Q: One residue stands out on this target, a glutamate on a helix, with leucines and a phenylalanine close by. The target is the phage gp6-like head-tail connector protein from Staphylococcaceae, possibly a single domain of it, and the binder is a nanobody. Here are the two chains, each numbered sequentially from its first residue, so antibody numbering schemes don't apply.
Target: MSQLSTQVQEILKANGIEITNEQLSLFELEVNSLLDAVLYHTSNDFSIYKNEEGVIIYPYAVSKFIASVIEYYERPEVKKGLKARSMGTVSYTFKDNDGYIPDYLLGILEPFKLRKKAKFHVFK
Starting nanobody: QVQLVESGGGLVRPGGSLRLSCAASGSLSSFRVVGWYRQAPGKQRELVARIIGGSVTEYADSVKGRFTISRDNAKNAVYLQMNSLKPEDTAVYYCNAIRGILDKEEYWGQGTQVTVSS

Structure prediction before any mutation:
């Protein structure tokens, strides 16, 4: 497993969520899916976090975000479809949408957002 | 409580195309992961393609570039478009749906036969 997946799994375990051996391939798929959401939402390829071997060591906050979204999707109301229908009802591509991820979770990613041009933060 | 029913299988020549469909008795949109597996005679069932949420697809290496998985919520169905079919694609194809990665609620269809023969 990657450093990212291992760290996400550790966070989930600390919150009482165990990934079984039978679940590992689905878990890896979900981590990759949510990493793509991170890259899209932040416009950041995280290349500044590459080590000498060319491997990106993602900040802990990225792992925390991914774990938190996995916990969110496991809530009974989300699974039963009120919010998950909006995520599963459209053949959307990752590039066009982040999926339905609540704003309070997206807030974890604020420090990593990159902008092409400033919105002119005229405040000091 | 959810039943999955596959259709669209059949006999096709090498290089041909088929579109498999999976219909559900309940709402497929409530399932985080939907996918297709196949089992050829004499060997183990293997993943063909799956889609998680609306974000990511995963394909077996042997089908990348030839097969496309998709969802259609208006029809409550999952599809597998299979192009450039080869004899080694011959198998029974199964639809699979999983509520969430941590949920043990998993459903399988009965399967549909795909035969690719010259």
């Amino acid at each position: 497993m990657s450093q990212l997946s291992t760290q996400v799994q550790e966070i989930l375990k600390a919150n009482g969520i165990e990934i079984t051996n039978e679940q590992l391939s689905l878990f890896e798929l979900e981590v990759n899916s949510l990493l793509d959401a991170v890259l899209y939402h932040t416009s950041n390829d995280f290349s500044i976090y590459k080590n000498e071997e060319g491997v990106i060591i993602y900040p802990y906050a990225v792992s925390k975000f991914i774990a938190s979204v996995i916990e969110y999707y496991e809530r009974p109301e989300v699974k039963k479809g009120l919010k998950a229908r909006s995520m599963g009802t459209v053949s959307y591509t990752f590039k066009d949408n982040d999926g339905y991820i609540p704003d309070y979770l997206l807030g974890i990613l604020e420090p990593f957002k990159l902008r092409k041009k400033a919105k002119f933060h005229v405040f000091k | 409580q959810v039943q999955l029913v596959e259709s669209g299988g059949g006999l096709v020549r090498p290089g041909g195309s088929l579109r498999l469909s999976c219909a559900a008795s309940g709402s497929l949109s409530s399932f985080r992961v939907v996918g297709w597996y196949r089992q050829a005679p004499g060997k183990q069932r293997e993943l063909v393609a799956r889609i998680i949420g609306g974000s990511v697809t995963e394909y077996a290496d042997s089908v990348k570039g030839r097969f496309t998985i998709s969802r259609d919520n208006a029809k409550n169905a999952v599809y597998l478009q299979m192009n450039s079919l080869k004899p080694e694609d011959t198998a029974v194809y199964y639809c699979n749906a999983i509520r969430g990665i941590l949920d043990k609620e998993e459903y399988w269809g009965q399967g549909t036969q795909v035969t690719v023969s010259s």
What does that glutamate meet?

A: It is the target's E30, and three binder residues reach it in the starting model. R32 in CDR1 forms a salt bridge with it and also lies against the target's Y73. I52 in CDR2 and I101 in CDR3 both rest partly on it. I101 also covers the target's L26, F27 and I70, so charge and grease sit side by side here. At the edge, the binder's D103 pairs with the target's K79. Everything said here about structure or binding comes from computed predictions, not from measurement.

Q: Start with R32, then, and its salt bridge to E30 and contact with Y73. In short, what is the expected effect of R32->S on binding?

A: It is expected to diminish binding, so the baseline keeps R32. The model finds no dependable placement for S32, so no new contacts can be read. A likely reason is that serine is short and uncharged, and cannot replace the salt bridge to E30.

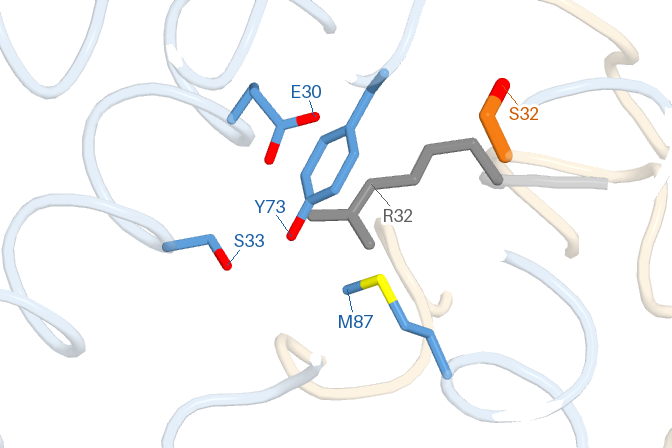
R32->S in close-up, with the old side chain gray, the new one orange, and the target's E30, S33, Y73 and M87 in blue. These views use one predicted model apiece and draw its polar contacts as dashes; the text follows the consensus of the predictions, so the two can differ.

Q: Methionine is long but uncharged. Could R32->M, replacing the same contacts with E30 and Y73, cost the binder some of its grip on the target?

A: Yes, the predicted grip loosens, and by a wide margin. The baseline stays as it was. M32 has no trustworthy position in the model either. Its length probably doesn't make up for the missing positive charge opposite E30.

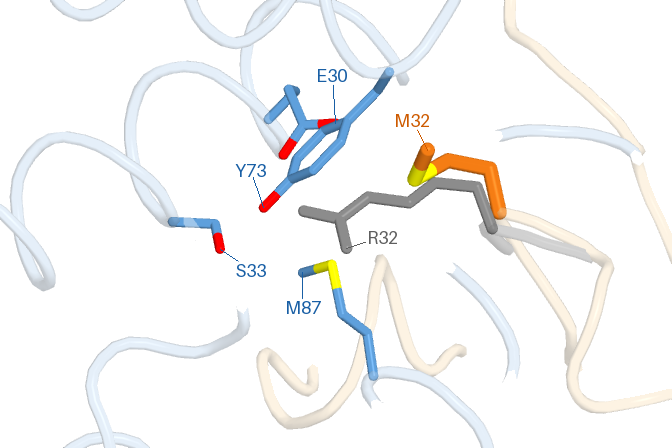
R32->M laid onto the earlier pose, near the target's E30, S33, Y73 and M87.

Q: Lysine does carry that charge. Would R32->K, at the same spot facing E30 and Y73, be considered an affinity-maturing change?

A: No, it is predicted to erode affinity, and R32 remains. The model cannot place K32 with confidence. Since lysine is also positive, charge alone seems not to be enough here. Something more particular to arginine, perhaps its larger, flatter end group, may matter.

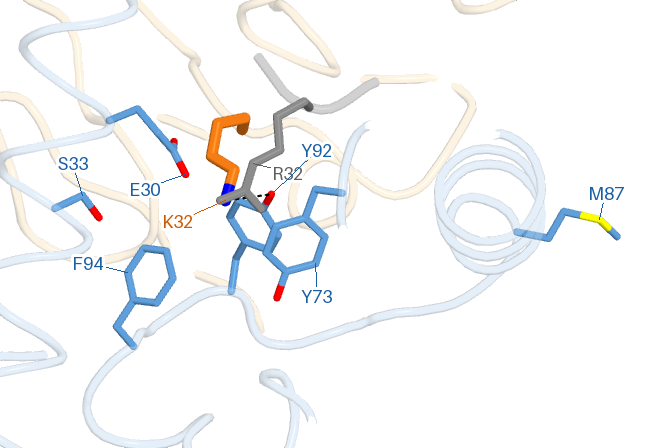
R32->K in close-up, with the target's E30, S33, Y73, M87, Y92 and F94 drawn.

Q: Next is S30, also in CDR1, which only grazes the target's K79, K80 and G81. Would S30->G make the binder better?

A: Probably not; the variant looks unchanged in the predictions, and the baseline keeps S30. G30 has no lasting contact with the target. Elsewhere, the backbones of G54 and R71 gain hydrogen bonds to the target's D98 and N97, and R71 also rests on N97. Those gains don't show up as better predicted binding. Losing a side chain that did little probably costs little.

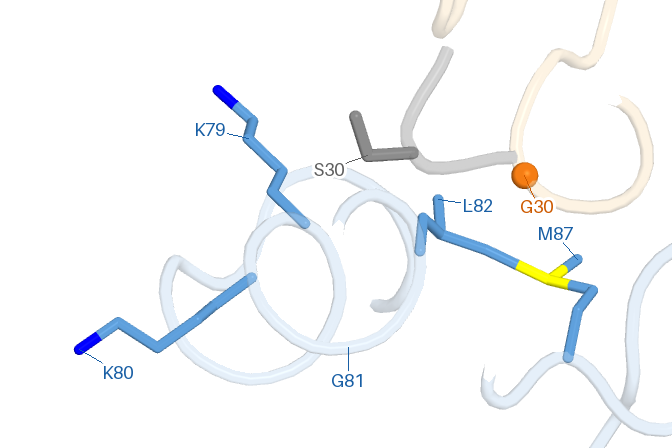
S30->G in close-up, near the target's K79, K80, G81, L82 and M87.

Q: Its neighbor S29 has no steady contact with the target. Does S29->T compromise binding relative to the baseline?

A: No, it is predicted to match the baseline, which stays the same. T29 still makes no steady contact. New hydrogen bonds to the target's loop appear away from the edit, from the backbones of G54 and R71 and from the side chain of N73, without lifting the prediction. Serine and threonine are both small and polar, so a quiet result is unsurprising.

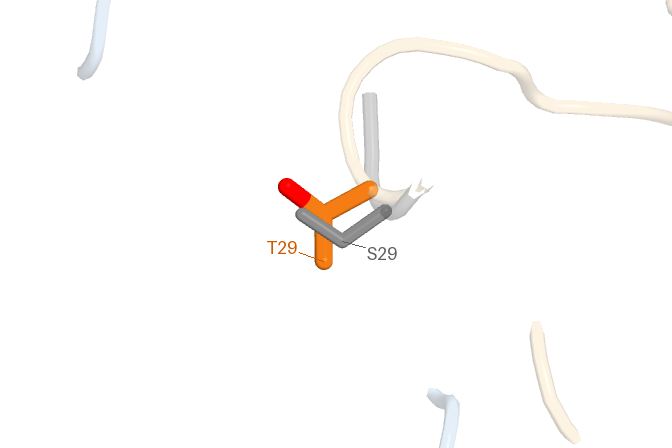
S29->T with the old binder laid onto the new pose; no target residue is close enough to be drawn.

Q: Now CDR2, where I52 rests on the target's L29 and E30. Evaluate I52->P: better binder, worse binder, or equivalent?

A: Equivalent, by prediction, so I52 stays in the baseline. The whole pose shifts. P52 now lies against L29 and S33, R32 rests on E30, and S55 gains a hydrogen bond to the target's D36. In exchange, V56 leaves L29 for N32, I101 loses F27 and L102 loses I19. Proline is also compact and nonpolar, which may be why L29 is still covered.

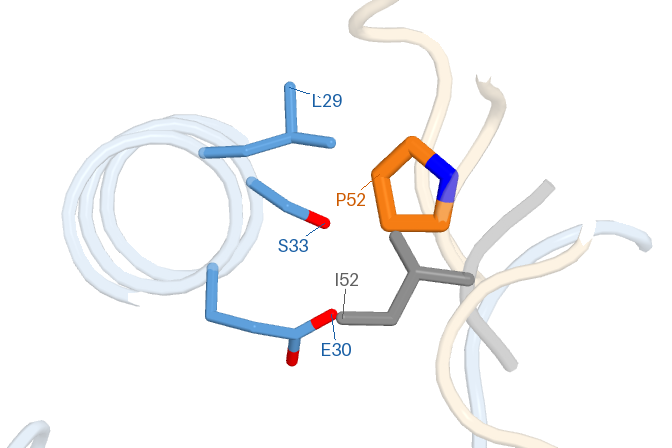
I52->P in close-up, with the target's L29, E30 and S33.

Q: Back to S29, still without a steady partner. In brief, what is the expected effect of S29->N on binding?

A: It is expected to have no effect, and the baseline is unchanged. N29 brushes the target's D98, and the backbone of G54 gains a hydrogen bond to that same residue. Meanwhile L102 loses its backbone hydrogen bond to E74. The contacts don't settle whether these changes offset each other.

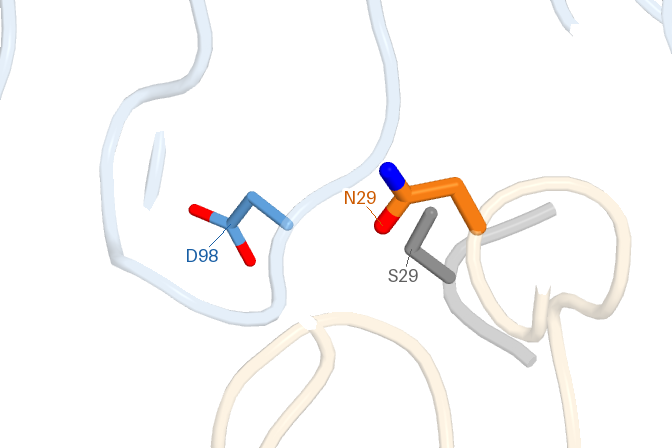
S29->N with the old binder laid onto the new pose, near the target's D98.

Q: I101 in CDR3 covers the target's L26, F27, E30 and I70. Could I101->E cost the binder some of its grip?

A: Yes, the predicted grip loosens greatly, and I101 is retained. The model offers no reliable placement for E101. The likely problem is a negative charge put among nonpolar residues and close to E30, which is negative too.

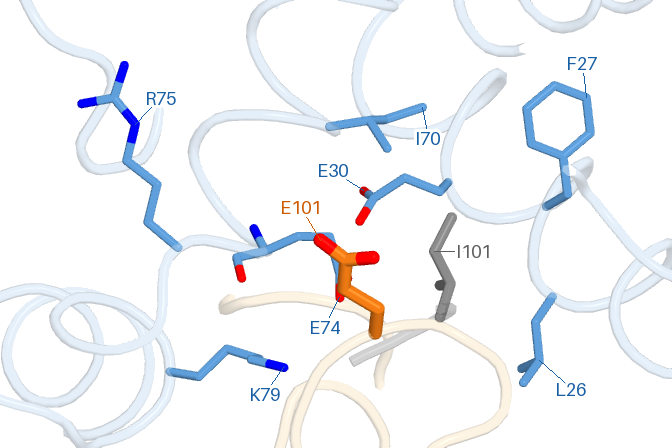
I101->E laid onto the earlier pose, near the target's L26, F27, E30, I70, E74, R75 and K79.

Q: Glutamine takes the charge away but stays polar. Would I101->Q, facing the same four residues, be considered an affinity-maturing change?

A: No, it is predicted to erode affinity, and I101 stays. Q101 isn't placed with any certainty. Even without a charge, a polar side chain is probably a poor match for L26, F27 and I70.

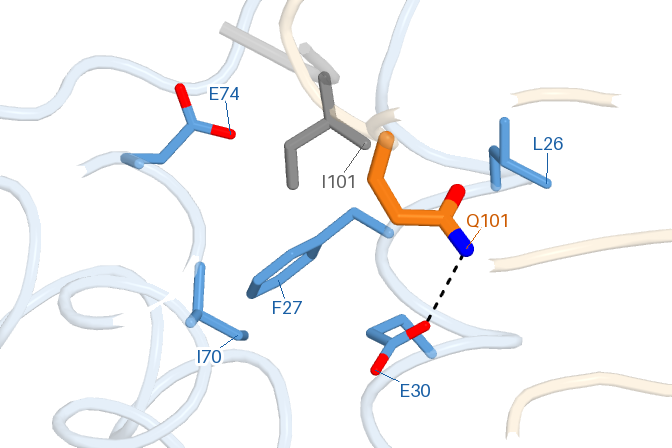
I101->Q in close-up, with the target's L26, F27, E30, I70 and E74.

Q: Return to I52, which still rests on L29 and E30. Would I52->V make the binder better?

A: Probably, yes: the variant is predicted to bind better, so V52 enters the baseline. V52 keeps both contacts, and its backbone gains a hydrogen bond to the target's S33. Further away, the backbones of G54 and R71 gain hydrogen bonds to D98 and N97, and V56 reaches N32. Valine is slightly smaller than isoleucine and just as nonpolar, which may let the loop sit closer.

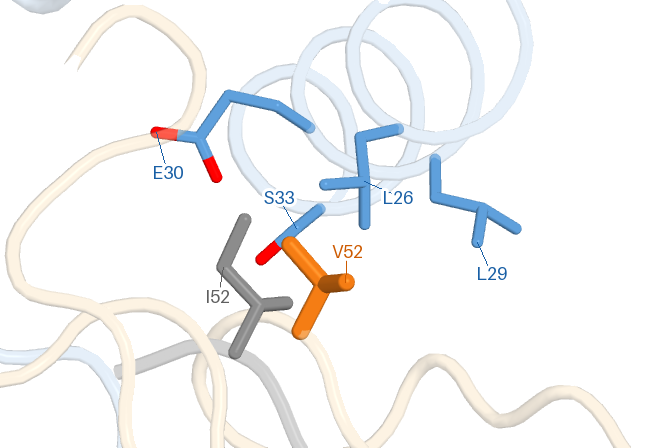
I52->V in close-up, with the target's L26, L29, E30 and S33.

Q: With V52 in the baseline, touching L29 and E30 and bonded through its backbone to S33, does V52->M compromise binding relative to that baseline?

A: Yes, it is predicted to compromise it, and V52 stays. M52 has no clear position in the model. Methionine is nonpolar too, so its longer side chain is the likelier difficulty.

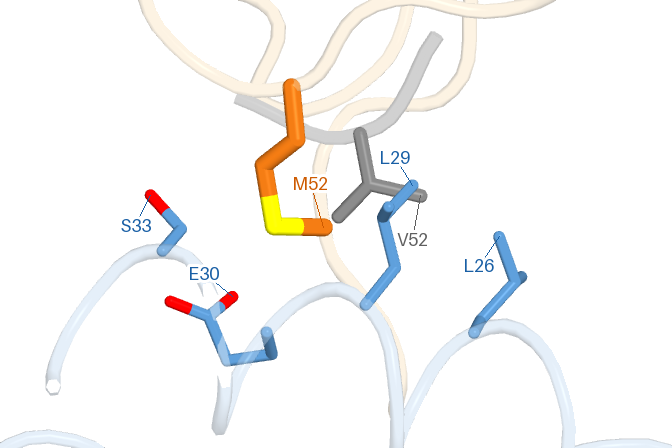
V52->M in close-up, with the target's L26, L29, E30 and S33.

Q: I98 lies in CDR3 but has no steady contact with the target. Evaluate I98->Q: better binder, worse binder, or equivalent?

A: Equivalent, as modelled, and I98 remains. Q98 just reaches the target's L26. The binder's D103 also no longer sits close to E74, a residue of like charge, yet the prediction doesn't improve. A position with so little contact probably has little influence.

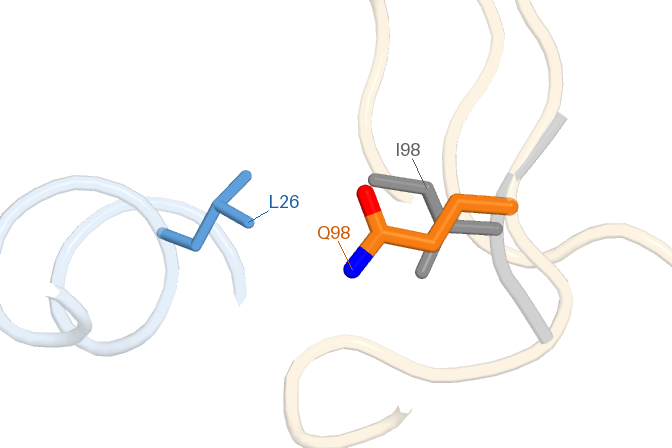
I98->Q in close-up, near the target's L26.

Q: G53 in CDR2 comes lightly against the target's S33, N97 and D98. What is the expected effect of G53->Y on binding or two?

A: It is expected to diminish binding, and severely. The baseline keeps G53. No believable placement emerges for Y53. Glycine has no side chain, so a large aromatic ring may simply be too big for this spot.

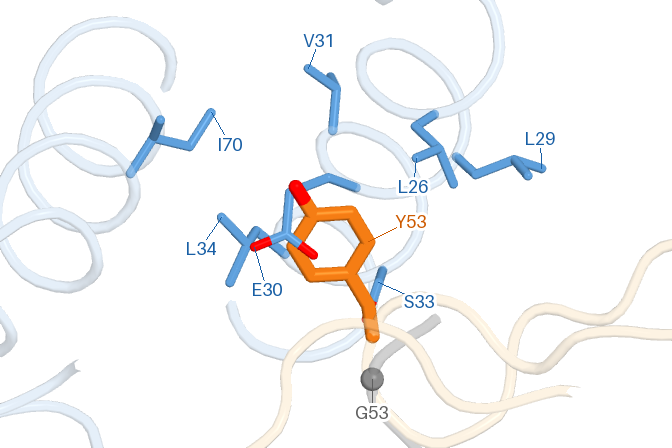
G53->Y laid onto the earlier pose, near the target's L26, L29, E30, V31, S33, L34 and I70.

Q: L28, in CDR1, has no steady target contact. Could L28->I cost the binder some of its grip?

A: No, the grip is predicted to stay as before, and so does the baseline. I28 makes no steady contact either, though contacts shift elsewhere. V2 and S27 pick up the target's S86 and R85, while N73 lets go of N97 and D103 no longer lies against K79. Leucine and isoleucine are alike in size and polarity, which fits the flat result.

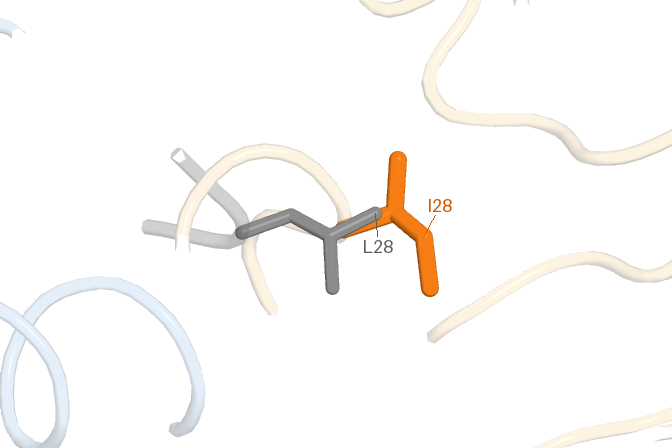
L28->I in close-up; no target residue is close enough to be drawn.

Q: L102, in CDR3, sits against the target's I19 and E74. Would L102->F be considered an affinity-maturing change?

A: No, affinity is predicted to stay flat, and L102 is kept. F102 touches more of the target, lying against I17, I19, I70 and E74. The larger ring seems to be accepted, but the contacts don't explain why the added coverage brings no predicted gain.

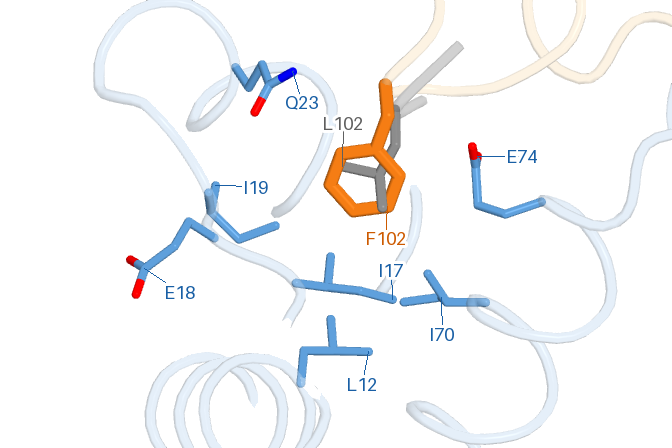
L102->F in close-up, with the target's L12, I17, E18, I19, Q23, I70 and E74.

Q: G100, also in CDR3, only skims the target's E74. Would G100->S make the binder better?

A: Probably, yes, and by a large margin in the predictions, so S100 joins V52 in the baseline. S100 hydrogen-bonds to E74 and lies against Y73 and K79, while D103 no longer sits close to E74. A small polar side chain that can bond to an acid is a plausible source of the gain.

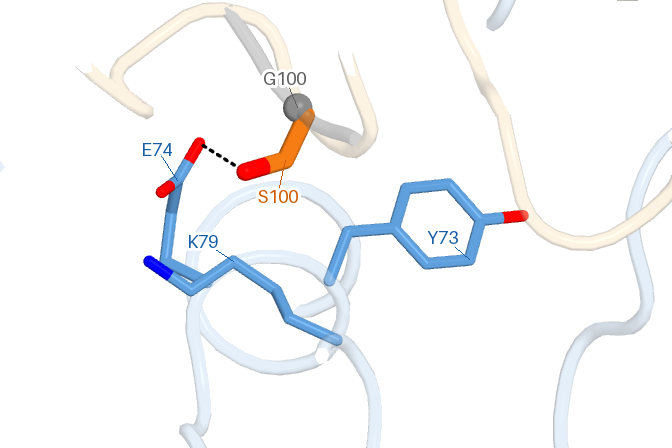
G100->S in close-up, with the target's Y73, E74 and K79.

Q: Where does that leave the design?

A: The best design is the starting nanobody with I52->V and G100->S, and it is predicted to bind far better than the start. Its modelled interface carries only moderate confidence.
Final nanobody: QVQLVESGGGLVRPGGSLRLSCAASGSLSSFRVVGWYRQAPGKQRELVARIVGGSVTEYADSVKGRFTISRDNAKNAVYLQMNSLKPEDTAVYYCNAIRSILDKEEYWGQGTQVTVSS

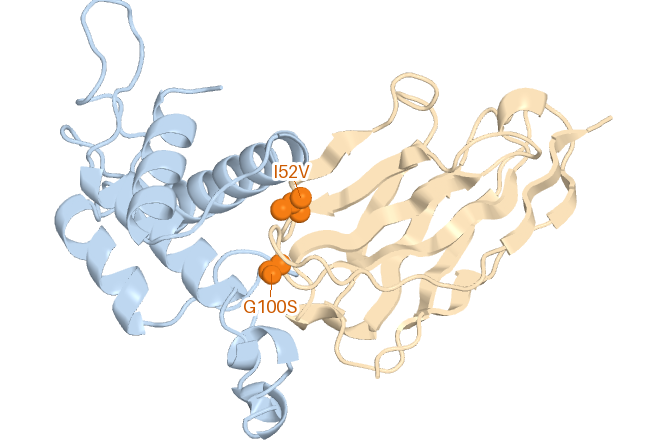
The whole final complex, with the target pale blue, the binder pale orange, and the side chains that differ from the start shown as orange spheres.

Q: So what does this target want from a binder?

A: The predictions favor arginine at position 32, facing E30 and Y73. Serine, methionine and lysine all look worse there, so neither length nor positive charge is enough alone. Position 101 favors a nonpolar side chain over L26 and F27, and both polar replacements look worse, the acidic one most of all.

Position 52 favors something compact and nonpolar against L29. Valine looks best, isoleucine and proline look equal to each other, and the longer methionine looks worse than valine. Beside it, position 53 is best left as glycine, though tyrosine is the only alternative tried. At position 100, a small polar serine that reaches E74 is favored over glycine. Position 102 accepts leucine or phenylalanine over I19.

Positions 28, 29, 30 and 98 look tolerant of the few edits tried, so they offer little leverage so far. V33, R50, V56, R99 and D103 also touch the target in the final model, D103 through a salt bridge with K79, but none was varied, so their importance is only inferred. The main things to avoid are polar or acidic groups facing the L26 and F27 patch, and bulk where CDR2 runs close to the target. Extra contacts alone are a weak guide, since several variants gained some with no predicted benefit.